# Fitting an antibody to a DUF3703 protein, swap by swap

Let's begin with a tryptophan. It sits in a loop of our target, a DUF3703 domain-containing protein from Actinomycetota, and it is the lone aromatic residue in a largely helical site.

Here is the target: MPDLRRLTTPQLVRDVIAAELDAAREADDPWPHLERAHIASQPWAWPHTRVHAAMFATAIRQRDRREAVGQVVRIVVAGPGSLAGRYPSGNTGRSDVPLTQVAPVPDDLRALLDQTT

And here is our starting antibody Fv: VH: DVQLQESGPSLVKPSQTLSLTCSVTGDSIGRGFYSWIRKFPGNRLEYMGYVLYGGKTSYNPSLKSRISITRDTSKNQYYLDLNSVTTEDTATYYCANLLPIYWGQGTLVTVSA VL: DIVLTQSPATLSVTPGNSVSLSCRASQSVEQFLHWYQQKSHESPRLLIKAASKLESGIPSRFSGSGSGTDFTLSINSVETEDFGMYFCQQLWDSSLTFGGGTKLEIK

Predicted starting complex, target first:
Amino acid sequence: MPDLRRLTTPQLVRDVIAAELDAAREADDPWPHLERAHIASQPWAWPHTRVHAAMFATAIRQRDRREAVGQVVRIVVAGPGSLAGRYPSGNTGRSDVPLTQVAPVPDDLRALLDQTT
Amino acid sequence: DVQLQESGPSLVKPSQTLSLTCSVTGDSIGRGFYSWIRKFPGNRLEYMGYVLYGGKTSYNPSLKSRISITRDTSKNQYYLDLNSVTTEDTATYYCANLLPIYWGQGTLVTVSA
Amino acid sequence: DIVLTQSPATLSVTPGNSVSLSCRASQSVEQFLHWYQQKSHESPRLLIKAASKLESGIPSRFSGSGSGTDFTLSINSVETEDFGMYFCQQLWDSSLTFGGGTKLEIK
């Protein structure tokens, strides 16, 4: 059963994701910031999808075909995955990482998720 | 574990800028969410705003024209500046981490001519 | 701004009895509401996260319920260390508003 609470996103999560997406736009290497945004966004259907769209745009800008193709798949599955609670904690969202791979959640992002989910 | 300590003047005159410092020990503020909250006489709490990594801020809209929250990661401190204070800004000011939630001890600031 | 109205303003209770504290929001905040306790001369302490999640280290006699606009903090069998102020806070918008508080005092 989909968790409709995942269609709305608390202020703290919105601010974290916005800060990481802004940092990605300014950084020489955007991927560490995009990966953190992905980890924070996974429980939330719209932010999760939007972060993958940002990853796709970045892959296109870098002319990274493999990353771009993988991001198209992830854009399609992100929202349903968030609503179903089917997202692996700590997953960076990169195309070279399996969709189901669990990874450690950074301490600050773990606190965010604990307080909001 | 993590400890937050407020410091600054206890008395500020109307129209001046209220400036407070929060010193953090037991953790680095490089990735934290650090905020200011105040408690008015009569026990009303008001959330003022926060600063997060990269220096990005989020302010309570009612204060947005007067508030500035900044940080210095090399000193492990963050700061509150509240401009153009009035006697209605008299309160106990707390620094707090939002993620996870820890509060400082609070410091009373009185705004009086 | 989203206004949180806490009631009653003061609640007198004999230790051992149970109480419920109300927090009502002026518009839906979904489940994004925290509850805090503040005793005299202390800083606030987080009790309940996201309307109903008990914070680690908080006694199980505390519980939270509700969503949308109506929220309740319940204290089963109040103990003497439970007296003090209780605040709710919404995390829905950027004002992150607190309620006006409920004072829990010995009857």

Every structure and binding effect we discuss is computed, not measured. Numbering runs sequentially along each chain, without an antibody numbering scheme.

Our tryptophan, target W44, starts out against light-chain F32. The heavy chain lies along the target helix bearing L12, V16 and E20, and both chains reach target Q115.

## Heavy-chain I101->L

We start in CDR-H3, where I101 rests against target Q115 and makes a backbone hydrogen bond to it. With leucine, predicted binding is essentially unchanged, so we keep isoleucine. Leucine only grazes target A111 and Q115, but light-chain H34 gains a hydrogen bond to that glutamine, which may compensate.

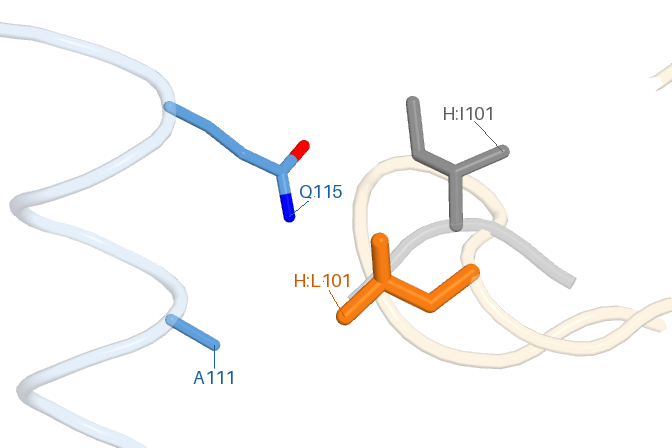
Heavy-chain I101->L beside target A111 and Q115, with the old side chain gray, the new one orange and target residues blue. Only one of the repeated predictions is pictured each time, with dashes for its possible hydrogen bonds; the description keeps to bonds found in a majority of the models.

## Light-chain S94->Y

This CDR-L3 serine just brushes target Q11. Make it tyrosine, and computed binding goes down. The ring does lie against Q11, but light-chain K49 loses its packing on target Q115. Accommodating the bulk may cost more than the new contact earns.

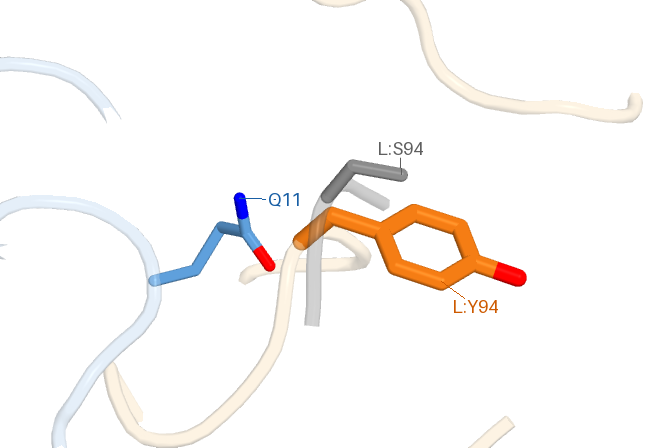
Light-chain S94->Y beside target Q11.

## Heavy-chain L98->V and light-chain L91->T

Heavy-chain L98, in CDR-H3, makes a backbone hydrogen bond to target Q115. Light-chain L91, in CDR-L3, skims target P10, Q11 and L12. With both swaps, the modelled interaction gets weaker. Neither shorter side chain makes firm contact, and that hydrogen bond disappears. Looser packing is a plausible cause, though we can't assign it to either swap.

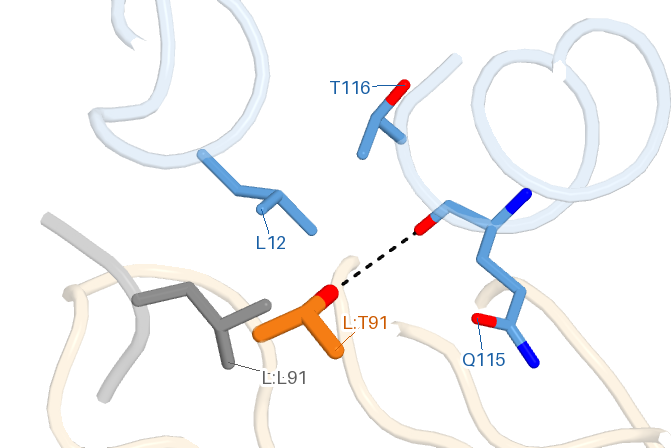
Light-chain L91->T with target L12, Q115 and T116.

## Heavy-chain L98->G and light-chain L91->P

Take the same leucines, one bonded to target Q115 and the other near target L12, and try glycine and proline. Predicted binding is sharply reduced. No reliable arrangement of the complex emerges, so we have no contacts to read. Glycine loosens a backbone and proline constrains it, so either might distort its loop.

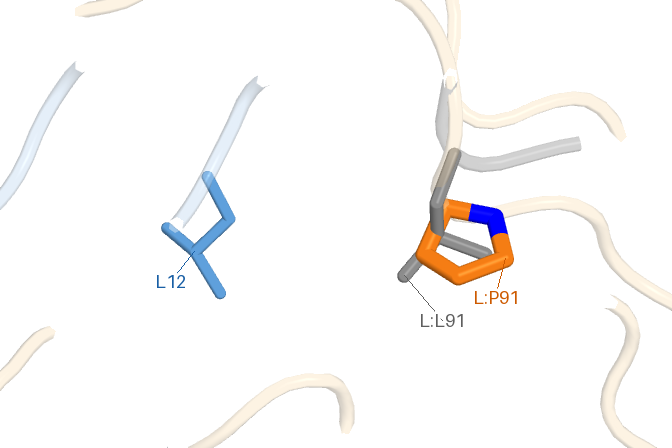
Light-chain L91->P with target L12.

## Heavy-chain L99->S and light-chain L91->F

Heavy-chain L99, in CDR-H3, leans on target A111 and L112, while light-chain L91 has only its glancing contacts around target P10. This pair of swaps is predicted to stabilize the complex, and the variant becomes the best design so far.

Serine stays against target L112 and adds a hydrogen bond to its backbone. Phenylalanine reaches target Q115 and T116. A small hydroxyl can approach a backbone closely, and a broad ring can fill loose space, so either or both could be helping.

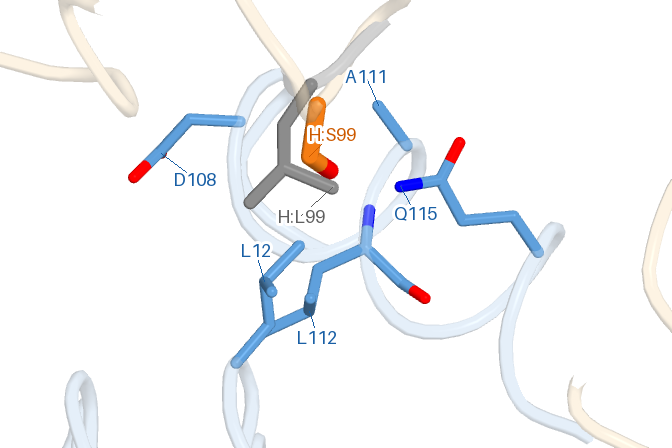
Heavy-chain L99->S among target L12, D108, A111, L112 and Q115.

## Light-chain F32->Y

In this new background, F32 of CDR-L1 touches target P10 and T116. Tyrosine adds just a hydroxyl. Computed binding goes up, and we carry the swap forward.

The ring keeps target P10 and meets T8, and the residue now hydrogen-bonds to the T8 backbone and to our tryptophan, W44. The likely benefit is that it satisfies polar groups at the ring's edge while preserving packing.

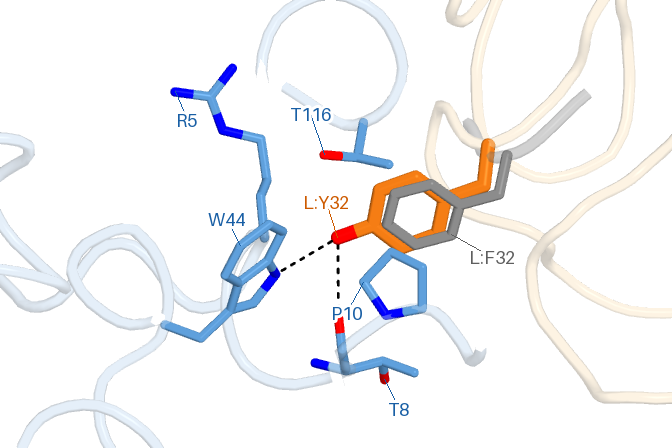
Light-chain F32->Y with target R5, T8, P10, W44 and T116.

## Heavy-chain R31->D and light-chain E30->S

Heavy-chain R31, in CDR-H1, forms a salt bridge with target E20 and lies against target D108 and the like-charged R36. Light-chain E30, in CDR-L1, hydrogen-bonds to target T8. Replace both, and the modelled interaction gets much weaker.

Aspartate gives up the bridge and puts negative charge near target D108, while serine hardly reaches target T8. Repulsion may contribute, but this variant alone can't separate the swaps.

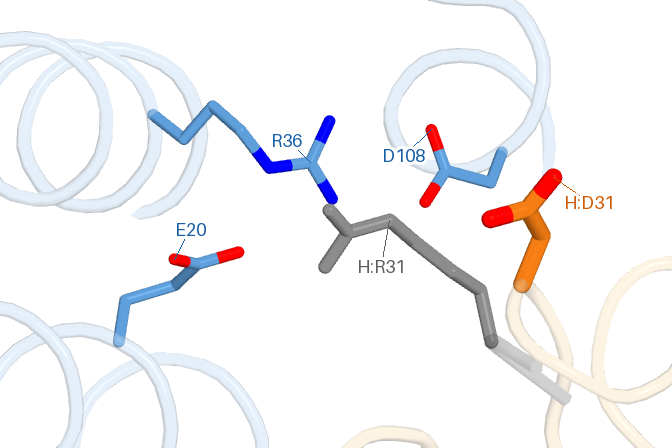
Heavy-chain R31->D, from the paired variant, with target E20, R36 and D108.

## Heavy-chain F33->G

F33, in CDR-H1, covers a hydrophobic patch formed by target L12, V16 and L112. With glycine there, computed binding drops steeply. The position has no lasting contact, and heavy-chain Y53 loses its hydrogen bond to target E20. We have probably uncovered a greasy surface that favors burial.

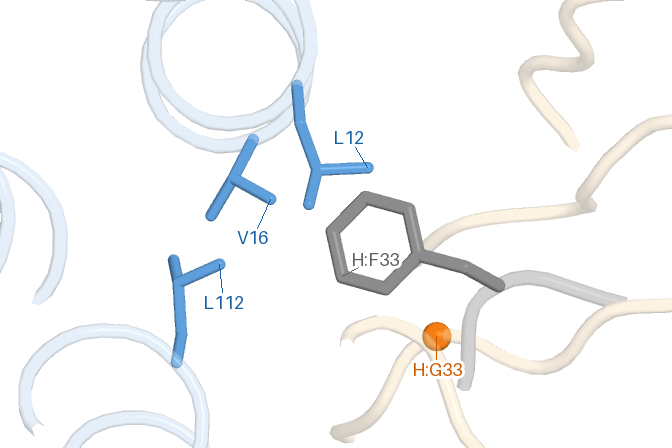
Heavy-chain F33->G at target L12, V16 and L112.

## Heavy-chain K56->I and light-chain F91->V

In the best design so far, heavy-chain K56 of CDR-H2 forms a salt bridge with target D15, and light-chain F91 sits against target P10 and T116. These swaps are predicted to destabilize the complex greatly.

Isoleucine touches target D15 and A19 but offers no charge, and valine scarcely reaches target P10. The missing bridge, the missing ring or both could be responsible.

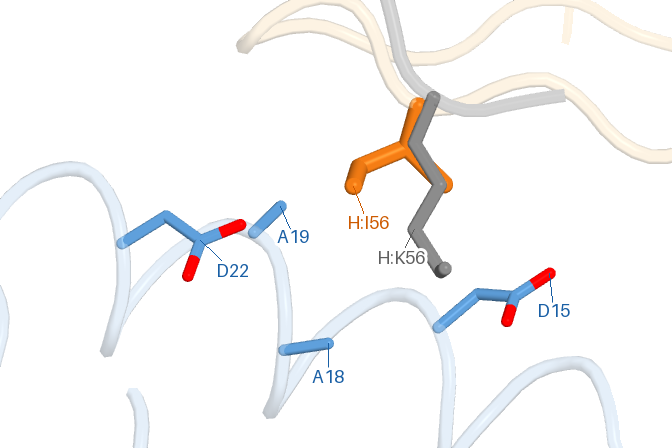
Heavy-chain K56->I near target D15, A18, A19 and D22.

## Heavy-chain F33->L

Back to the phenylalanine over target L12, V16 and L112, this time with leucine. Predicted binding is about the same, and phenylalanine stays. Leucine retains only target V16, while heavy-chain R31 and Y53 find contacts with target H33. Set beside glycine, this suggests that hydrophobic bulk matters here more than aromaticity.

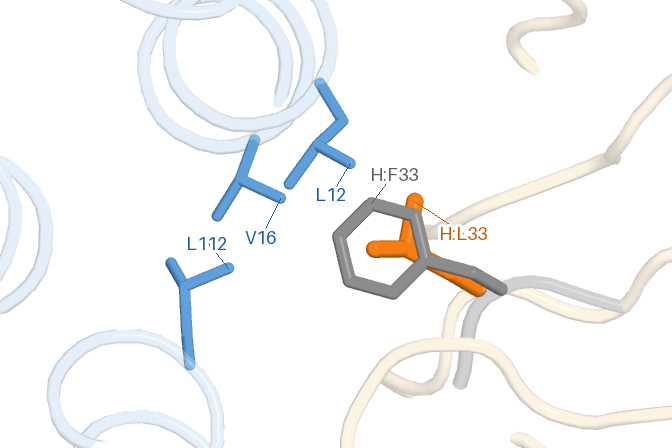
Heavy-chain F33->L at target L12, V16 and L112.

## Heavy-chain R31->D

Now we change only the arginine that meets target E20, R36 and D108. Computed binding goes far down, so this swap suffices for a large loss without any change at light-chain E30. Aspartate makes just faint contact with target D108. A short acid seems poorly suited to a place where a long, positive side chain reaches between acidic residues.

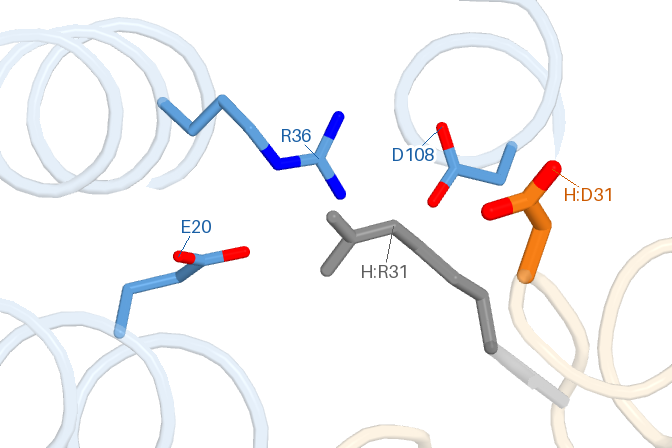
Heavy-chain R31->D alone, with target E20, R36 and D108.

## Heavy-chain L52->T and light-chain Y32->L

Heavy-chain L52, in CDR-H2, rests on target D15 and V16, and light-chain Y32 hydrogen-bonds to target T8 and W44. After both swaps, the modelled interaction holds roughly steady, and we adopt neither.

Threonine merely grazes target D15. Leucine meets target P10 and T116 without tyrosine's hydrogen bonds, and even the heavy-chain R31 salt bridge goes. New packing of light-chain F91 and L96 on target L12 may compensate, but the contacts don't fully explain this tolerance.

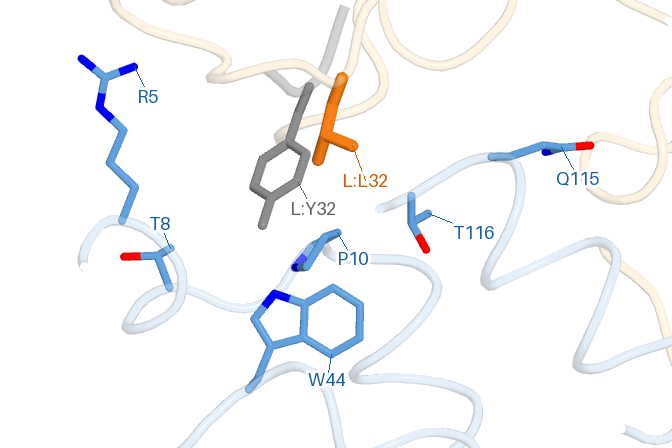
Light-chain Y32->L with target R5, T8, P10, W44, Q115 and T116.

## Heavy-chain L98->I

Here we move one branch on the leucine that makes a backbone hydrogen bond to target Q115. Predicted binding is greatly reduced. Isoleucine touches target L12, but the bond is gone, and heavy-chain R31 lets go of target E20 and R36. Branching next to the backbone may shift CDR-H3, which would also fit the earlier valine variant.

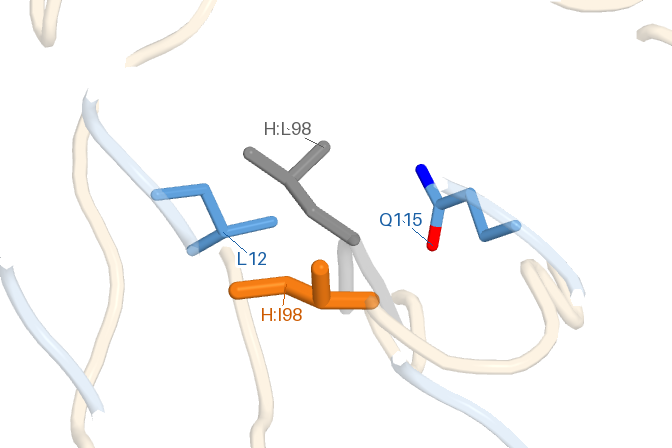
Heavy-chain L98->I with target L12 and Q115.

## Light-chain A50->M

This CDR-L2 alanine is only just in reach of target Q115. Methionine leaves computed binding about where it was, so alanine stays. The longer chain lies along target Q115, T116 and T117, but ordering a flexible side chain against that polar surface may bring little net gain.

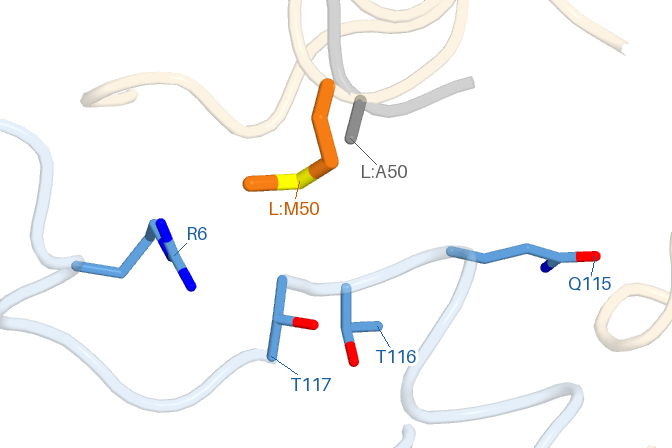
Light-chain A50->M near target R6, Q115, T116 and T117.

## Heavy-chain S99->N and light-chain E30->D

Heavy-chain S99 hydrogen-bonds to the target L112 backbone, and light-chain E30 both bonds to and leans on target T8. With these conservative swaps, the modelled interaction gets weaker.

Yet asparagine adds hydrogen bonds to target Q115 and the D108 backbone, while aspartate keeps its bond to target T8 and loses the packing. The contacts give no clear explanation, though burying a larger polar group may carry a cost.

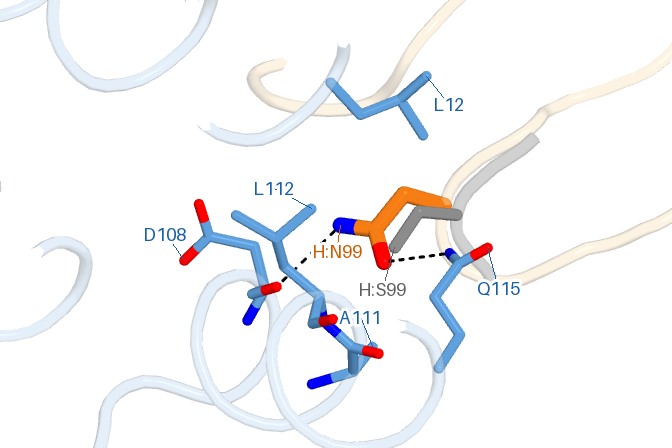
Heavy-chain S99->N among target L12, D108, A111, L112 and Q115.

## Light-chain W92->L

W92, in CDR-L3, lays its ring against target T8. Leucine is predicted to stabilize the complex, and we keep it. It preserves that contact and gains a backbone-to-backbone hydrogen bond with target Q11. Perhaps the smaller side chain lets the loop settle closer.

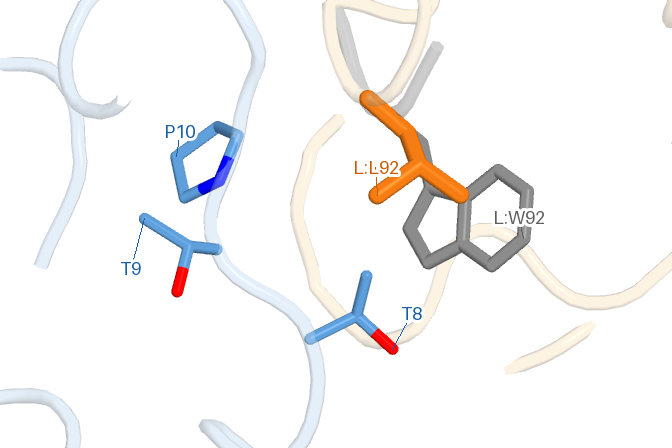
Light-chain W92->L beside target T8, T9 and P10.

## What this target wants

The best design overall combines heavy-chain L99->S with light-chain F32->Y, L91->F and W92->L. Its predicted binding is greatly improved over the start, and its interface is modelled with confidence.

Here is its sequence: VH: DVQLQESGPSLVKPSQTLSLTCSVTGDSIGRGFYSWIRKFPGNRLEYMGYVLYGGKTSYNPSLKSRISITRDTSKNQYYLDLNSVTTEDTATYYCANLSPIYWGQGTLVTVSA VL: DIVLTQSPATLSVTPGNSVSLSCRASQSVEQYLHWYQQKSHESPRLLIKAASKLESGIPSRFSGSGSGTDFTLSINSVETEDFGMYFCQQFLDSSLTFGGGTKLEIK

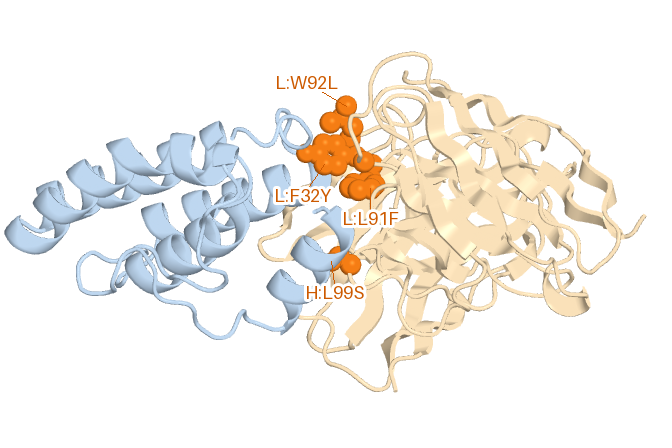
The final complex, with the target pale blue, the binder pale orange and side chains that differ from the start as orange spheres.

So what do the predictions favor? On the heavy chain, they favor arginine at 31 near target E20 and D108, and a substantial hydrophobic residue at 33 over the patch around target V16. They prefer leucine at heavy-chain 98, with its backbone bond to target Q115. Heavy-chain S99 and K56 belong to the favored combination, although neither is tested alone.

On the light chain, they favor tyrosine over phenylalanine at 32, facing target T8 and W44, and leucine over tryptophan at 92. Phenylalanine at light-chain 91 looks useful against target P10 and T116, again on paired evidence only.

They argue against aspartate at heavy-chain 31, glycine at heavy-chain 33, branching next to the backbone at heavy-chain 98 and tyrosine at light-chain 94. And they caution us against adding contacts for their own sake, since a side chain can touch more of this target without improving predicted binding.